The target is the bacterial copper chaperone PCu(A)C.

Target sequence: MISSRALSAAFLTLAVLISPAVGHDFQAGSITINHPWSRATPPVAPVAGGYLTLTNDGGMADRLVSISSPLSERAEIHESTVIDGVASMRPVQNGIEIGAGKTVELQPGGIHIMFLKPSRPLKEGERFAATLVFEQAGTIDVEFAVQNMGARPEFANEHDGHGEAVQ

Starting nanobody, numbered sequentially along the chain: QVQLVESGGGLVQAGGSLRLSCAASGFTVSEVSPAWYRQAPGKEREWVAAIIRLNGETKYADSVKGRFTISRDNAKNTVYLQMNSLKPEDTAVYYCYVNLYRQYWGQGTQVTVSA

Computed backbone of the complex, before any changes:
């Protein structure tokens, strides 16, 4: 009796304790990649977004020059702007420069990654891998955490402390 | 212990070819995304080519596309850089690179391209 109730309670408790995916920080040399994330997509989507923050703590400028993922055959960097009340989007062709001591944020409505024709829909709580290539800092695999369709993950400023530090 | 040992550098005339090798030990090259970087005298290190572990794709810097080919031989645990149509601006020390659980750089091999 007690073992049966304990097993049932443990089973239900385990299901309730399963937490959604949490984004991570990644490091390549002097470059910190904070909280790569994406949004869940409809069942058929022409693109999936990629967002993250790049901080260069080095003494020299660096550049994100390539992004690859099994999620899609082609990833591009785009910039969204609003000029005279008209929204526009254009590709960024030479990668993303990250000046010495600078931070560049990739976010909805700004500079962002587009994974073209993703091979599957993205579901909240999933993760997908990508490889980032930097001109100087090296090459690194990262994981994007998929959030719900209308949200972005809360990621640390230094004061919130909710993210897991990655070293 | 992880080791990367580059070889195959040397002096070559412009228009010539060289094949660089990076012999790896302490891990299997199929488990990583190996890359080549280079550093010319007085310049910062720059990326040249990579094989992407996640999907097998090869990627190249614009300055070498169509001239250089990165490849690997899993049986020999070795990564290659075939360099064709070499130019004087390809003169540099070439480094093999992997990121396993940290970054590893080889000692480098000198490539010198004369006019």
């Amino acid at each position: 009796m007690i073992s049966s109730r304990a097993l049932s309670a443990a089973f239900l408790t385990l299901a309730v304790l399963i937490s959604p995916a949490v984004g991570h920080d990644f490091q390549a040399g002097s470059i910190t990649i904070n909280h790569p994330w994406s949004r869940a997509t409809p069942p058929v989507a022409p693109v999936a977004g990629g967002y993250l923050t790049l901080t260069n703590d080095g003494g020299m400028a660096d550049r994100l020059v390539s992004i690859s993922s099994p999620l899609s055959e082609r990833a591009e960097i785009h910039e969204s702007t609003v000029i005279d009340g008209v929204a526009s989007m254009r590709p960024v062709q030479n990668g993303i420069e990250i000046g010495a001591g600078k931070t560049v944020e990739l976010q909805p409505g700004g500079i962002h990654i587009m994974f073209l024709k993703p091979s599957r829909p993205l579901k909240e709580g999933e993760r997908f891998a990508a490889t980032l290539v930097f001109e100087q800092a090296g090459t690194i695999d990262v994981e994007f955490a998929v959030q719900n369709m209308g949200a972005r993950p809360e990621f640390a400023n230094e004061h919130d402390g909710h993210g897991e530090a990655v070293q | 212990q992880v080791q990367l040992v580059e070889s195959g550098g040397g002096l070559v005339q412009a228009g010539g070819s060289l094949r660089l090798s990076c012999a790896a030990s302490g891990f299997t090259v199929s488990e990583v995304s190996p890359a080549w970087y280079r550093q010319a005298p007085g310049k910062e290190r720059e990326w040249v080519a990579a094989i992407i572990r996640l999907n097998g794709e090869t990627k190249y810097a614009d300055s070498v596309k169509g001239r250089f080919t990165i490849s690997r031989d899993n049986a020999k645990n070795t990564v290659y850089l075939q360099m064709n149509s070499l130019k004087p601006e390809d003169t540099a020390v070439y480094y093999c690179y992997v990121n396993l659980y940290r970054q590893y750089w080889g000692q480098g091999t000198q490539v010198t391209v004369s006019a």

None of these binders has been made or tested, so the structures and the effects on binding are all computed predictions.

## S33V

We begin in the binder's CDR1, where S33 only grazes target residues T131 and D141. S33V makes predicted binding much weaker, and the starting design remains the incumbent.

The mutant finds no reliable pose. Valine is branched and has no hydroxyl, and either difference could be unwelcome beside a charged aspartate.

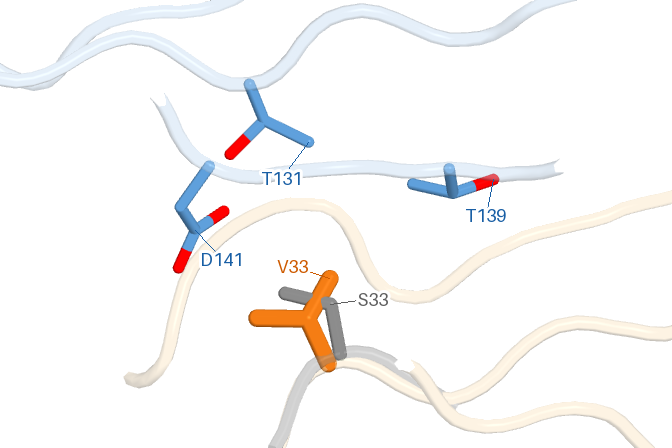
S33V laid onto the earlier pose near target T131, T139 and D141, with the old side chain gray, the new one orange and target residues blue. Only one of the repeated predictions is pictured each time, with dashes for its possible hydrogen bonds; only those that persist from model to model count as bonds in the text.

## L54A

Over in CDR2, the binder's L54 rests against target P70, A129, A130 and D141. Predicted affinity following L54A turns out far lower, so we keep the leucine.

Alanine still touches P70 but reaches none of the others. Proline and alanine offer a largely nonpolar surface, and a lone methyl group probably covers too little of it.

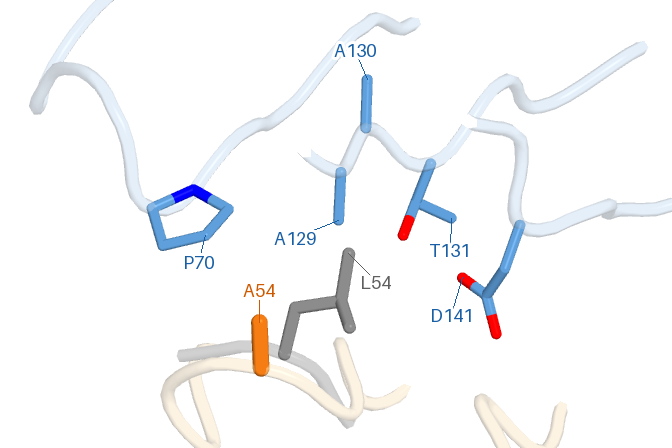
L54A with target P70, A129, A130 and D141.

## L54R

L54R puts a long, positive side chain in place of the same leucine, which lies across the target's proline and alanines and reaches D141. With this mutation, the modelled binder appears to hold the target far less tightly, and the incumbent stands.

No convincing pose emerges. Arginine could in principle pair with D141, but burying its charge against the nonpolar patch likely costs too much.

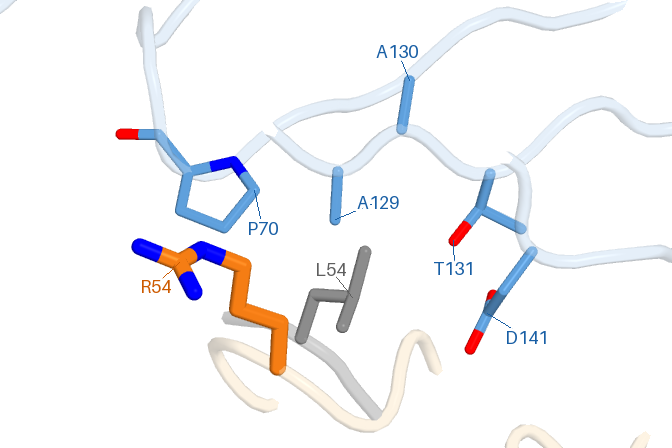
L54R laid onto the earlier pose beside target P70, A129, A130 and D141.

## E57Q

Also in CDR2, the binder's E57 brushes target S68 and E73. E57Q makes predicted binding stronger, and this mutant becomes the incumbent.

Glutamine forms a hydrogen bond to the backbone of target E73. It has the reach of glutamate, but its neutral amide can donate hydrogen bonds. Removing a negative charge from beside an acidic target residue probably helps too.

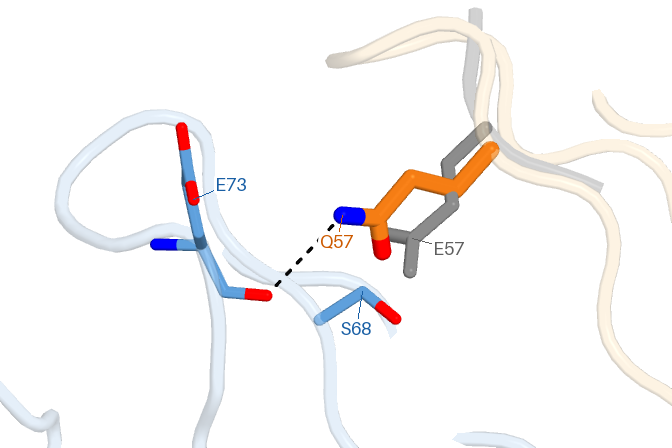
E57Q with target S68 and E73.

## S33N

In the new incumbent, the binder's S33 just skims target D141. Computed affinity following S33N turns out much lower, and serine stays.

The complex cannot be placed with confidence. Since asparagine is polar, polarity alone seems insufficient here. Its amide may be too large, or may point its hydrogen-bonding groups the wrong way.

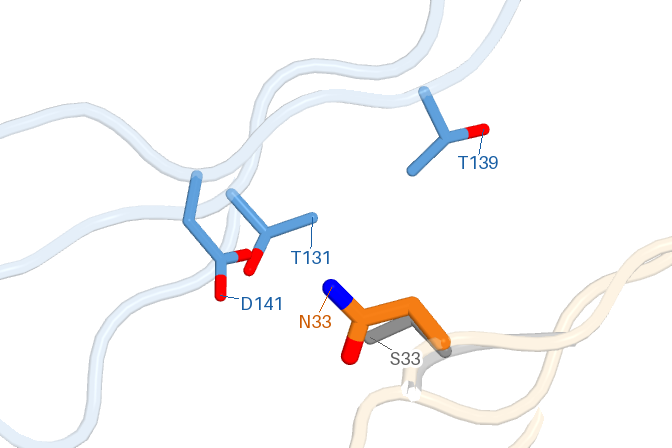
S33N laid onto the earlier pose near target T131, T139 and D141.

## Q57D

Now take the binder's Q57, with its hydrogen bond to the backbone of target E73. With Q57D, the binder is predicted to grip the target far less tightly, so glutamine is retained.

Aspartate makes no lasting contact with the target. It is shorter and brings the negative charge back. Both acids fare worse than glutamine, which suggests that this spot near E73 prefers a neutral hydrogen-bond donor.

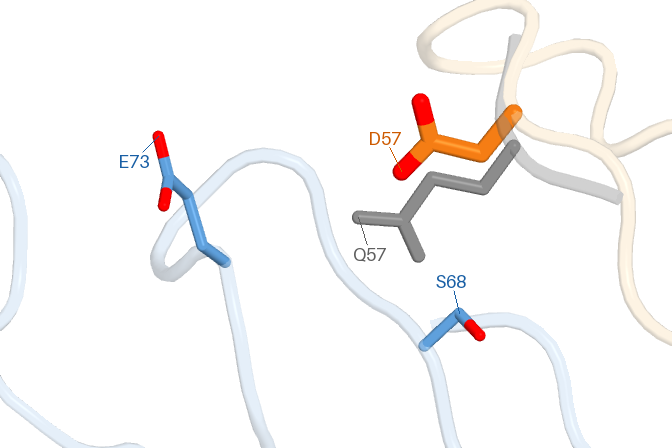
Q57D with target S68 and E73.

## Y97A

In CDR3, the binder's Y97 lies against target G138 and T139 and hydrogen-bonds to the T139 backbone. Y97A makes computed binding much weaker, and we leave the incumbent as it is.

The mutant has no dependable pose. Glycine leaves the target's backbone exposed, a good surface for a flat ring. Alanine gives up both ring and hydroxyl, so we cannot tell which matters more.

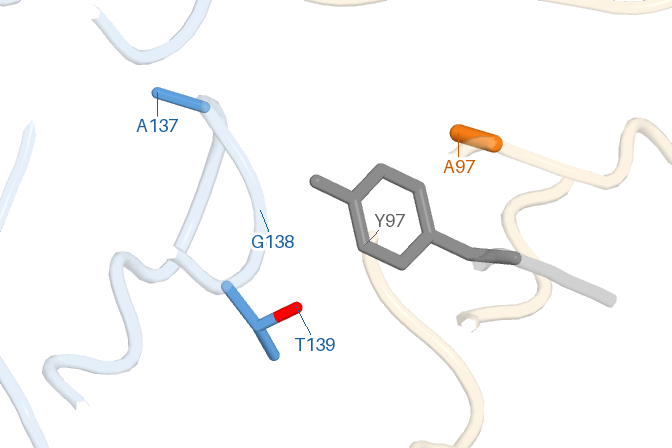
Y97A with target A137, G138 and T139.

## N55G

Back in CDR2, the binder's N55 makes only glancing contact with target S68, S69 and P70. Expected affinity following N55G turns out far lower, and asparagine stays.

Glycine has no steady contact, and the neighboring binder residue L54 loses its packing against target A129, A130 and D141. Glycine may loosen or reshape the loop. A residue that hardly touches the target can still help position one that does.

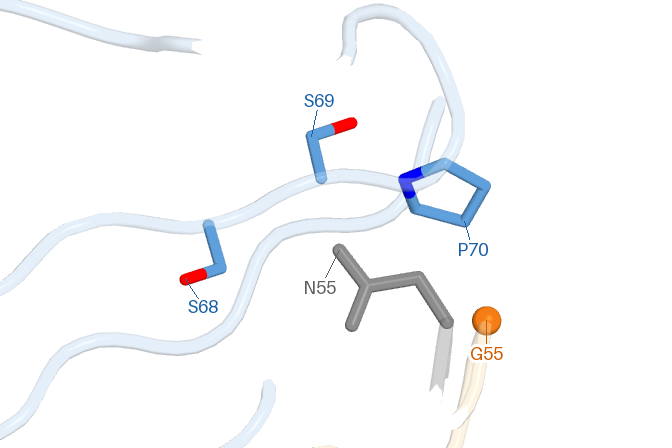
N55G with target S68, S69 and P70.

## R53Y

The binder's R53, in the same loop, forms a salt bridge with target D141. With R53Y, the binder appears in the model to bind far less tightly, and the mutation is dropped.

No trustworthy pose is found. Tyrosine is large and can form hydrogen bonds, but it has no positive charge to offer the aspartate. Losing that pairing is the likely cause.

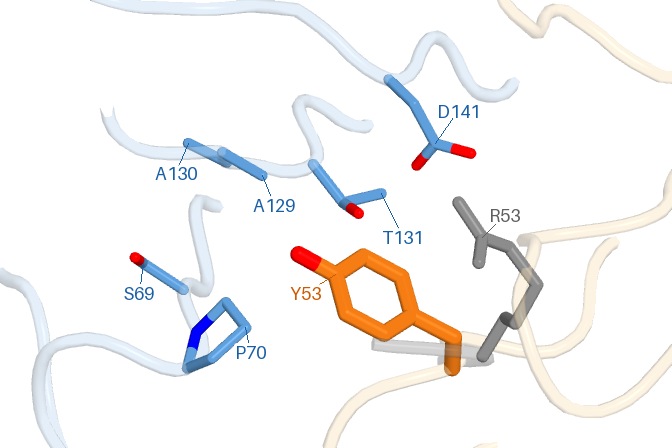
R53Y with target P70, A129, A130, T131 and D141.

## S33L

S33L places a nonpolar side chain in the binder's CDR1, where serine lightly touches target D141. It makes predicted binding much weaker, and the incumbent is unchanged.

Again the pose is uncertain. Leucine is larger than serine and, like valine, has no hydroxyl. It may crowd the site, or shield the aspartate from water without offering it a partner.

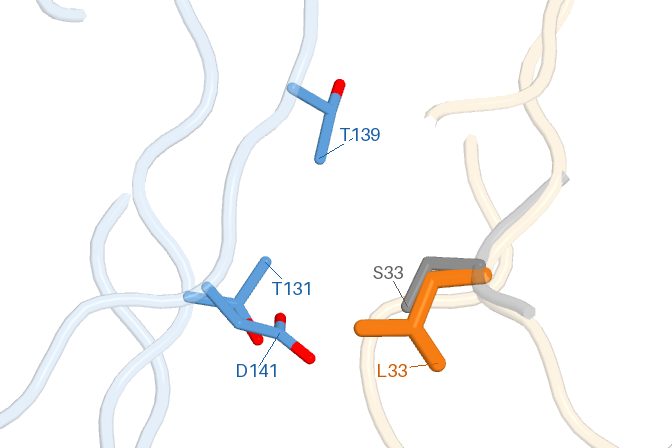
S33L laid onto the earlier pose near target T131, T139 and D141.

## S33T

S33T adds a methyl group to that same binder serine at the fringe of target D141. Predicted affinity following this mutation turns out higher, and we carry T33 forward alongside Q57.

Threonine only grazes target T139, while the binder's framework residue E44 gains a hydrogen bond to target Q136. The local contacts do not explain the gain. Still, threonine has nearly the shape of valine, so their different outcomes suggest that the hydroxyl matters, although valine was tried before E57Q.

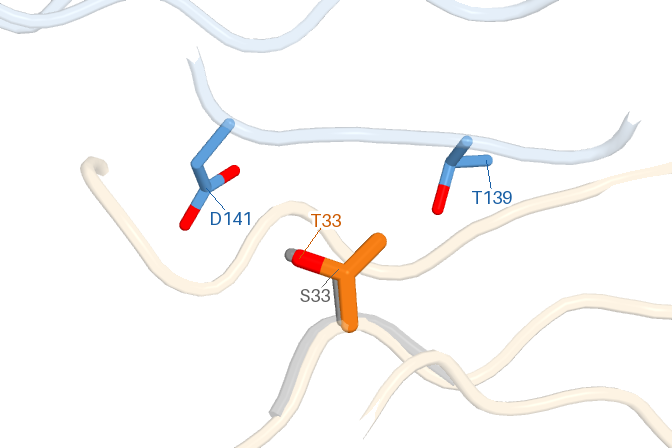
S33T with target T139 and D141.

## Y101R

The binder's Y101, in CDR3, has no steady contact with the target. With Y101R, the binder is expected to bind more tightly, and arginine joins Q57 and T33 in the incumbent.

Arginine has no steady contact either, but the binder's N55 gains a hydrogen bond to the backbone of target S69. The effect seems indirect. Perhaps the loop settles differently, or a positive charge suits an acidic target surface; the contacts cannot tell us.

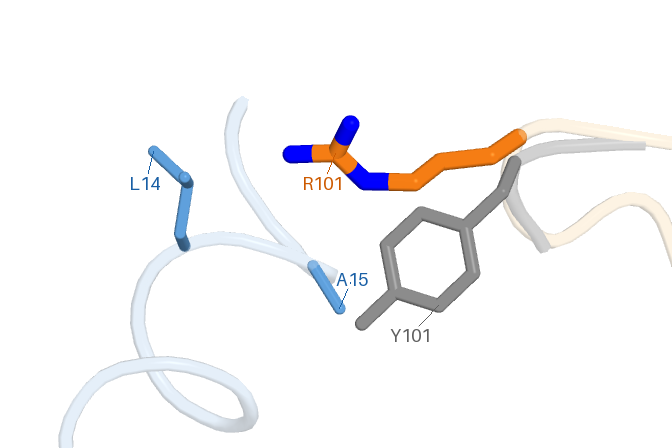
Y101R near target L14 and A15, with the old binder laid onto the new pose.

## R53V

R53V puts a short, branched side chain where the binder's arginine pairs with target D141. It makes modelled binding much weaker, so arginine stays.

Valine has no lasting target contact, and the pose shifts. The binder's W47, N55 and Q57 lose their hydrogen bonds to target E135, S69 and E73, respectively. The salt bridge may therefore help hold the whole nanobody in register.

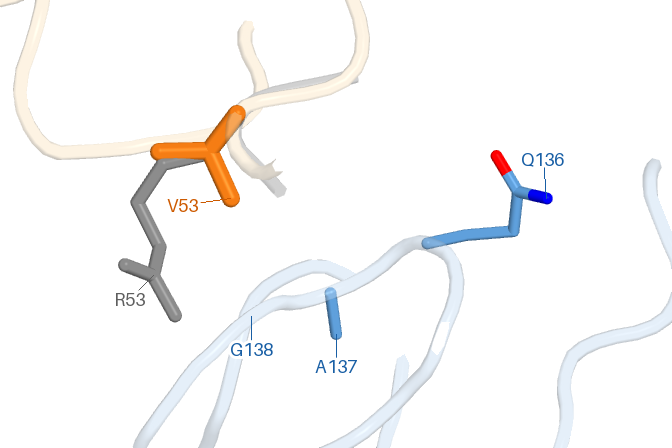
R53V with target Q136, A137 and G138, the old binder laid onto the new pose.

## T33Y

The binder's T33 sits in light contact with target T139 and D141. Computed affinity following T33Y turns out far lower, and we keep threonine.

The mutant does not settle into a credible pose. Tyrosine has a hydroxyl, but carries it at the far end of a bulky ring. Taken together, the variants here suggest a need for a small side chain with its hydroxyl near the backbone.

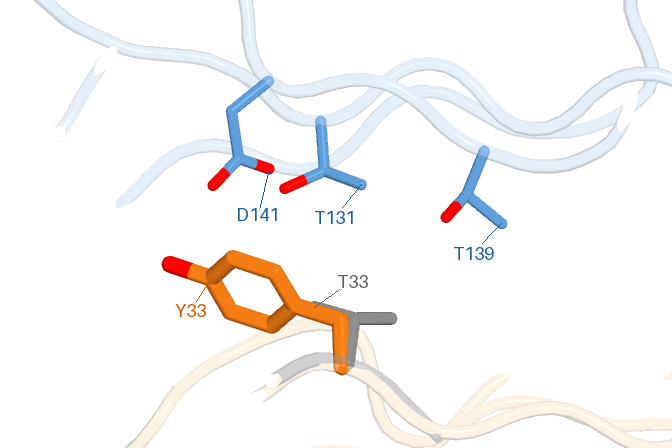
T33Y laid onto the earlier pose near target T131, T139 and D141.

## L54N

L54N swaps in a polar residue of similar size for the binder's leucine on target P70, A129, A130 and D141. With it, the binder is predicted to bind less tightly, and the incumbent holds.

Asparagine keeps no steady contact. Elsewhere, the binder's T33 and Y37 gain hydrogen bonds to target D141 and T139, respectively. But the binder's W47 and N55 lose theirs to target E135 and S69, and its I52 lifts off target S68. The new bonds apparently do not repay these losses. As with alanine and arginine, the likely problem is poor nonpolar coverage of the patch.

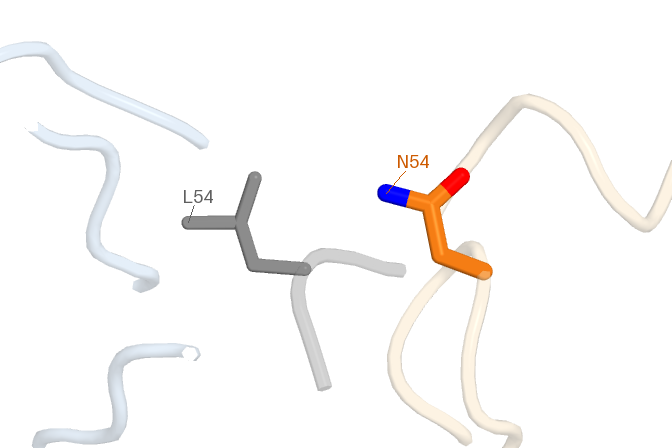
L54N, with the old binder laid onto the new pose and no target residue close enough to draw.

## R101G

R101G removes the side chain of the binder's R101, which has no persistent contact with the target. It makes predicted binding weaker, so R101 remains.

Glycine also stays out of contact, and the hydrogen bond between binder E44 and target Q136 disappears. Arginine outperforms both tyrosine and glycine, which would fit a benefit from positive charge, though no direct interaction confirms that.

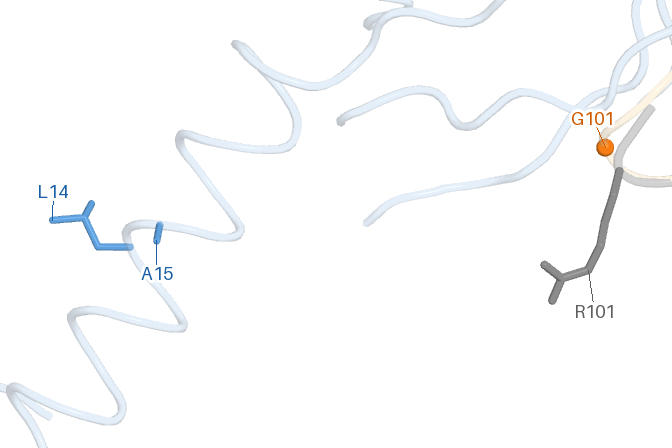
R101G with target L14 and A15.

## R53I

R53I offers a branched hydrocarbon in place of the binder's salt bridge to target D141. Expected affinity following this mutation turns out much lower, and the incumbent is kept.

There is no reliable pose. Tyrosine, valine and isoleucine differ in size and shape, yet none can pair with the aspartate's charge. That shared lack is the simplest explanation for all three results.

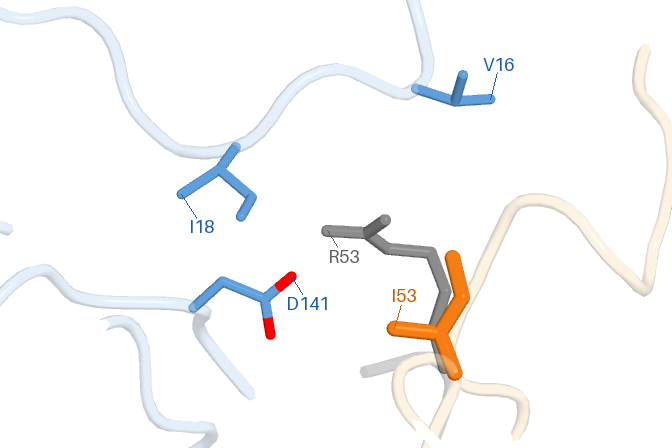
R53I laid onto the earlier pose, with target V16, I18 and D141.

## I52L

In CDR2, the binder's I52 nestles against target S68 and T131. With I52L, the modelled binder appears to hold on far less tightly, and isoleucine stays.

Leucine keeps T131 but loses S68. The binder's Y37 gains a hydrogen bond to target T139, while its W47, N55 and Q57 lose theirs to target E135, S69 and E73. These two side chains are isomers, so shape is the likely issue: moving the branch may change how CDR2 sits on the target.

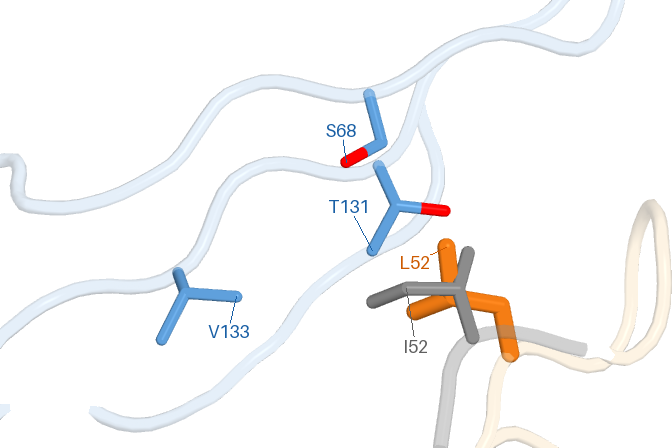
I52L with target S68, T131 and V133.

## What this target wants

The best design overall carries S33T+E57Q+Y101R. It has a confidently modelled interface and is predicted to bind much more strongly than the starting nanobody.

Final sequence: QVQLVESGGGLVQAGGSLRLSCAASGFTVSEVTPAWYRQAPGKEREWVAAIIRLNGQTKYADSVKGRFTISRDNAKNTVYLQMNSLKPEDTAVYYCYVNLRRQYWGQGTQVTVSA

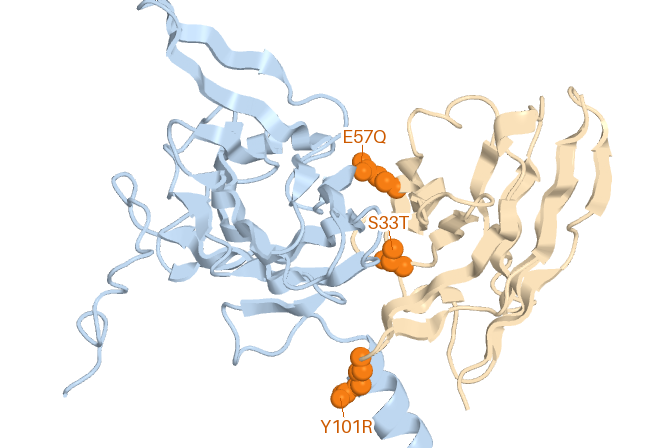
The final complex, with the target pale blue, the binder pale orange and the side chains that differ from the start as orange spheres.

The predictions favor a closely fitted CDR2. On the binder, that means isoleucine at 52 against target S68 and T131, positive arginine at 53 for target D141, and nonpolar leucine at 54 over target P70, A129 and A130. They also favor neutral amides at 55 and 57, which hydrogen-bond to the backbone of target S69 and E73.

The rest of the interface centers on the target's stretch from V133 to T139. The binder's Y97 supplies a ring and a hydrogen bond there, with further backbone bonds from N99 and Q103. Framework residues Y37, E44, R45 and W47 add packing and hydrogen bonds, while the binder's E46 sits near the like-charged target E135. Of these binder positions only 97 was varied, so preferences at the others remain unknown.

Outside the main contacts, the predictions favor a small hydroxyl-bearing residue at binder position 33, threonine above all, and arginine at 101. They argue against bulk or loss of the hydroxyl at 33, uncharged replacements at 53, small or polar residues at 54, acids at 57, alanine at 97 and glycine at 55 or 101. At 52, even the swap to leucine is predicted to cost much of the binding.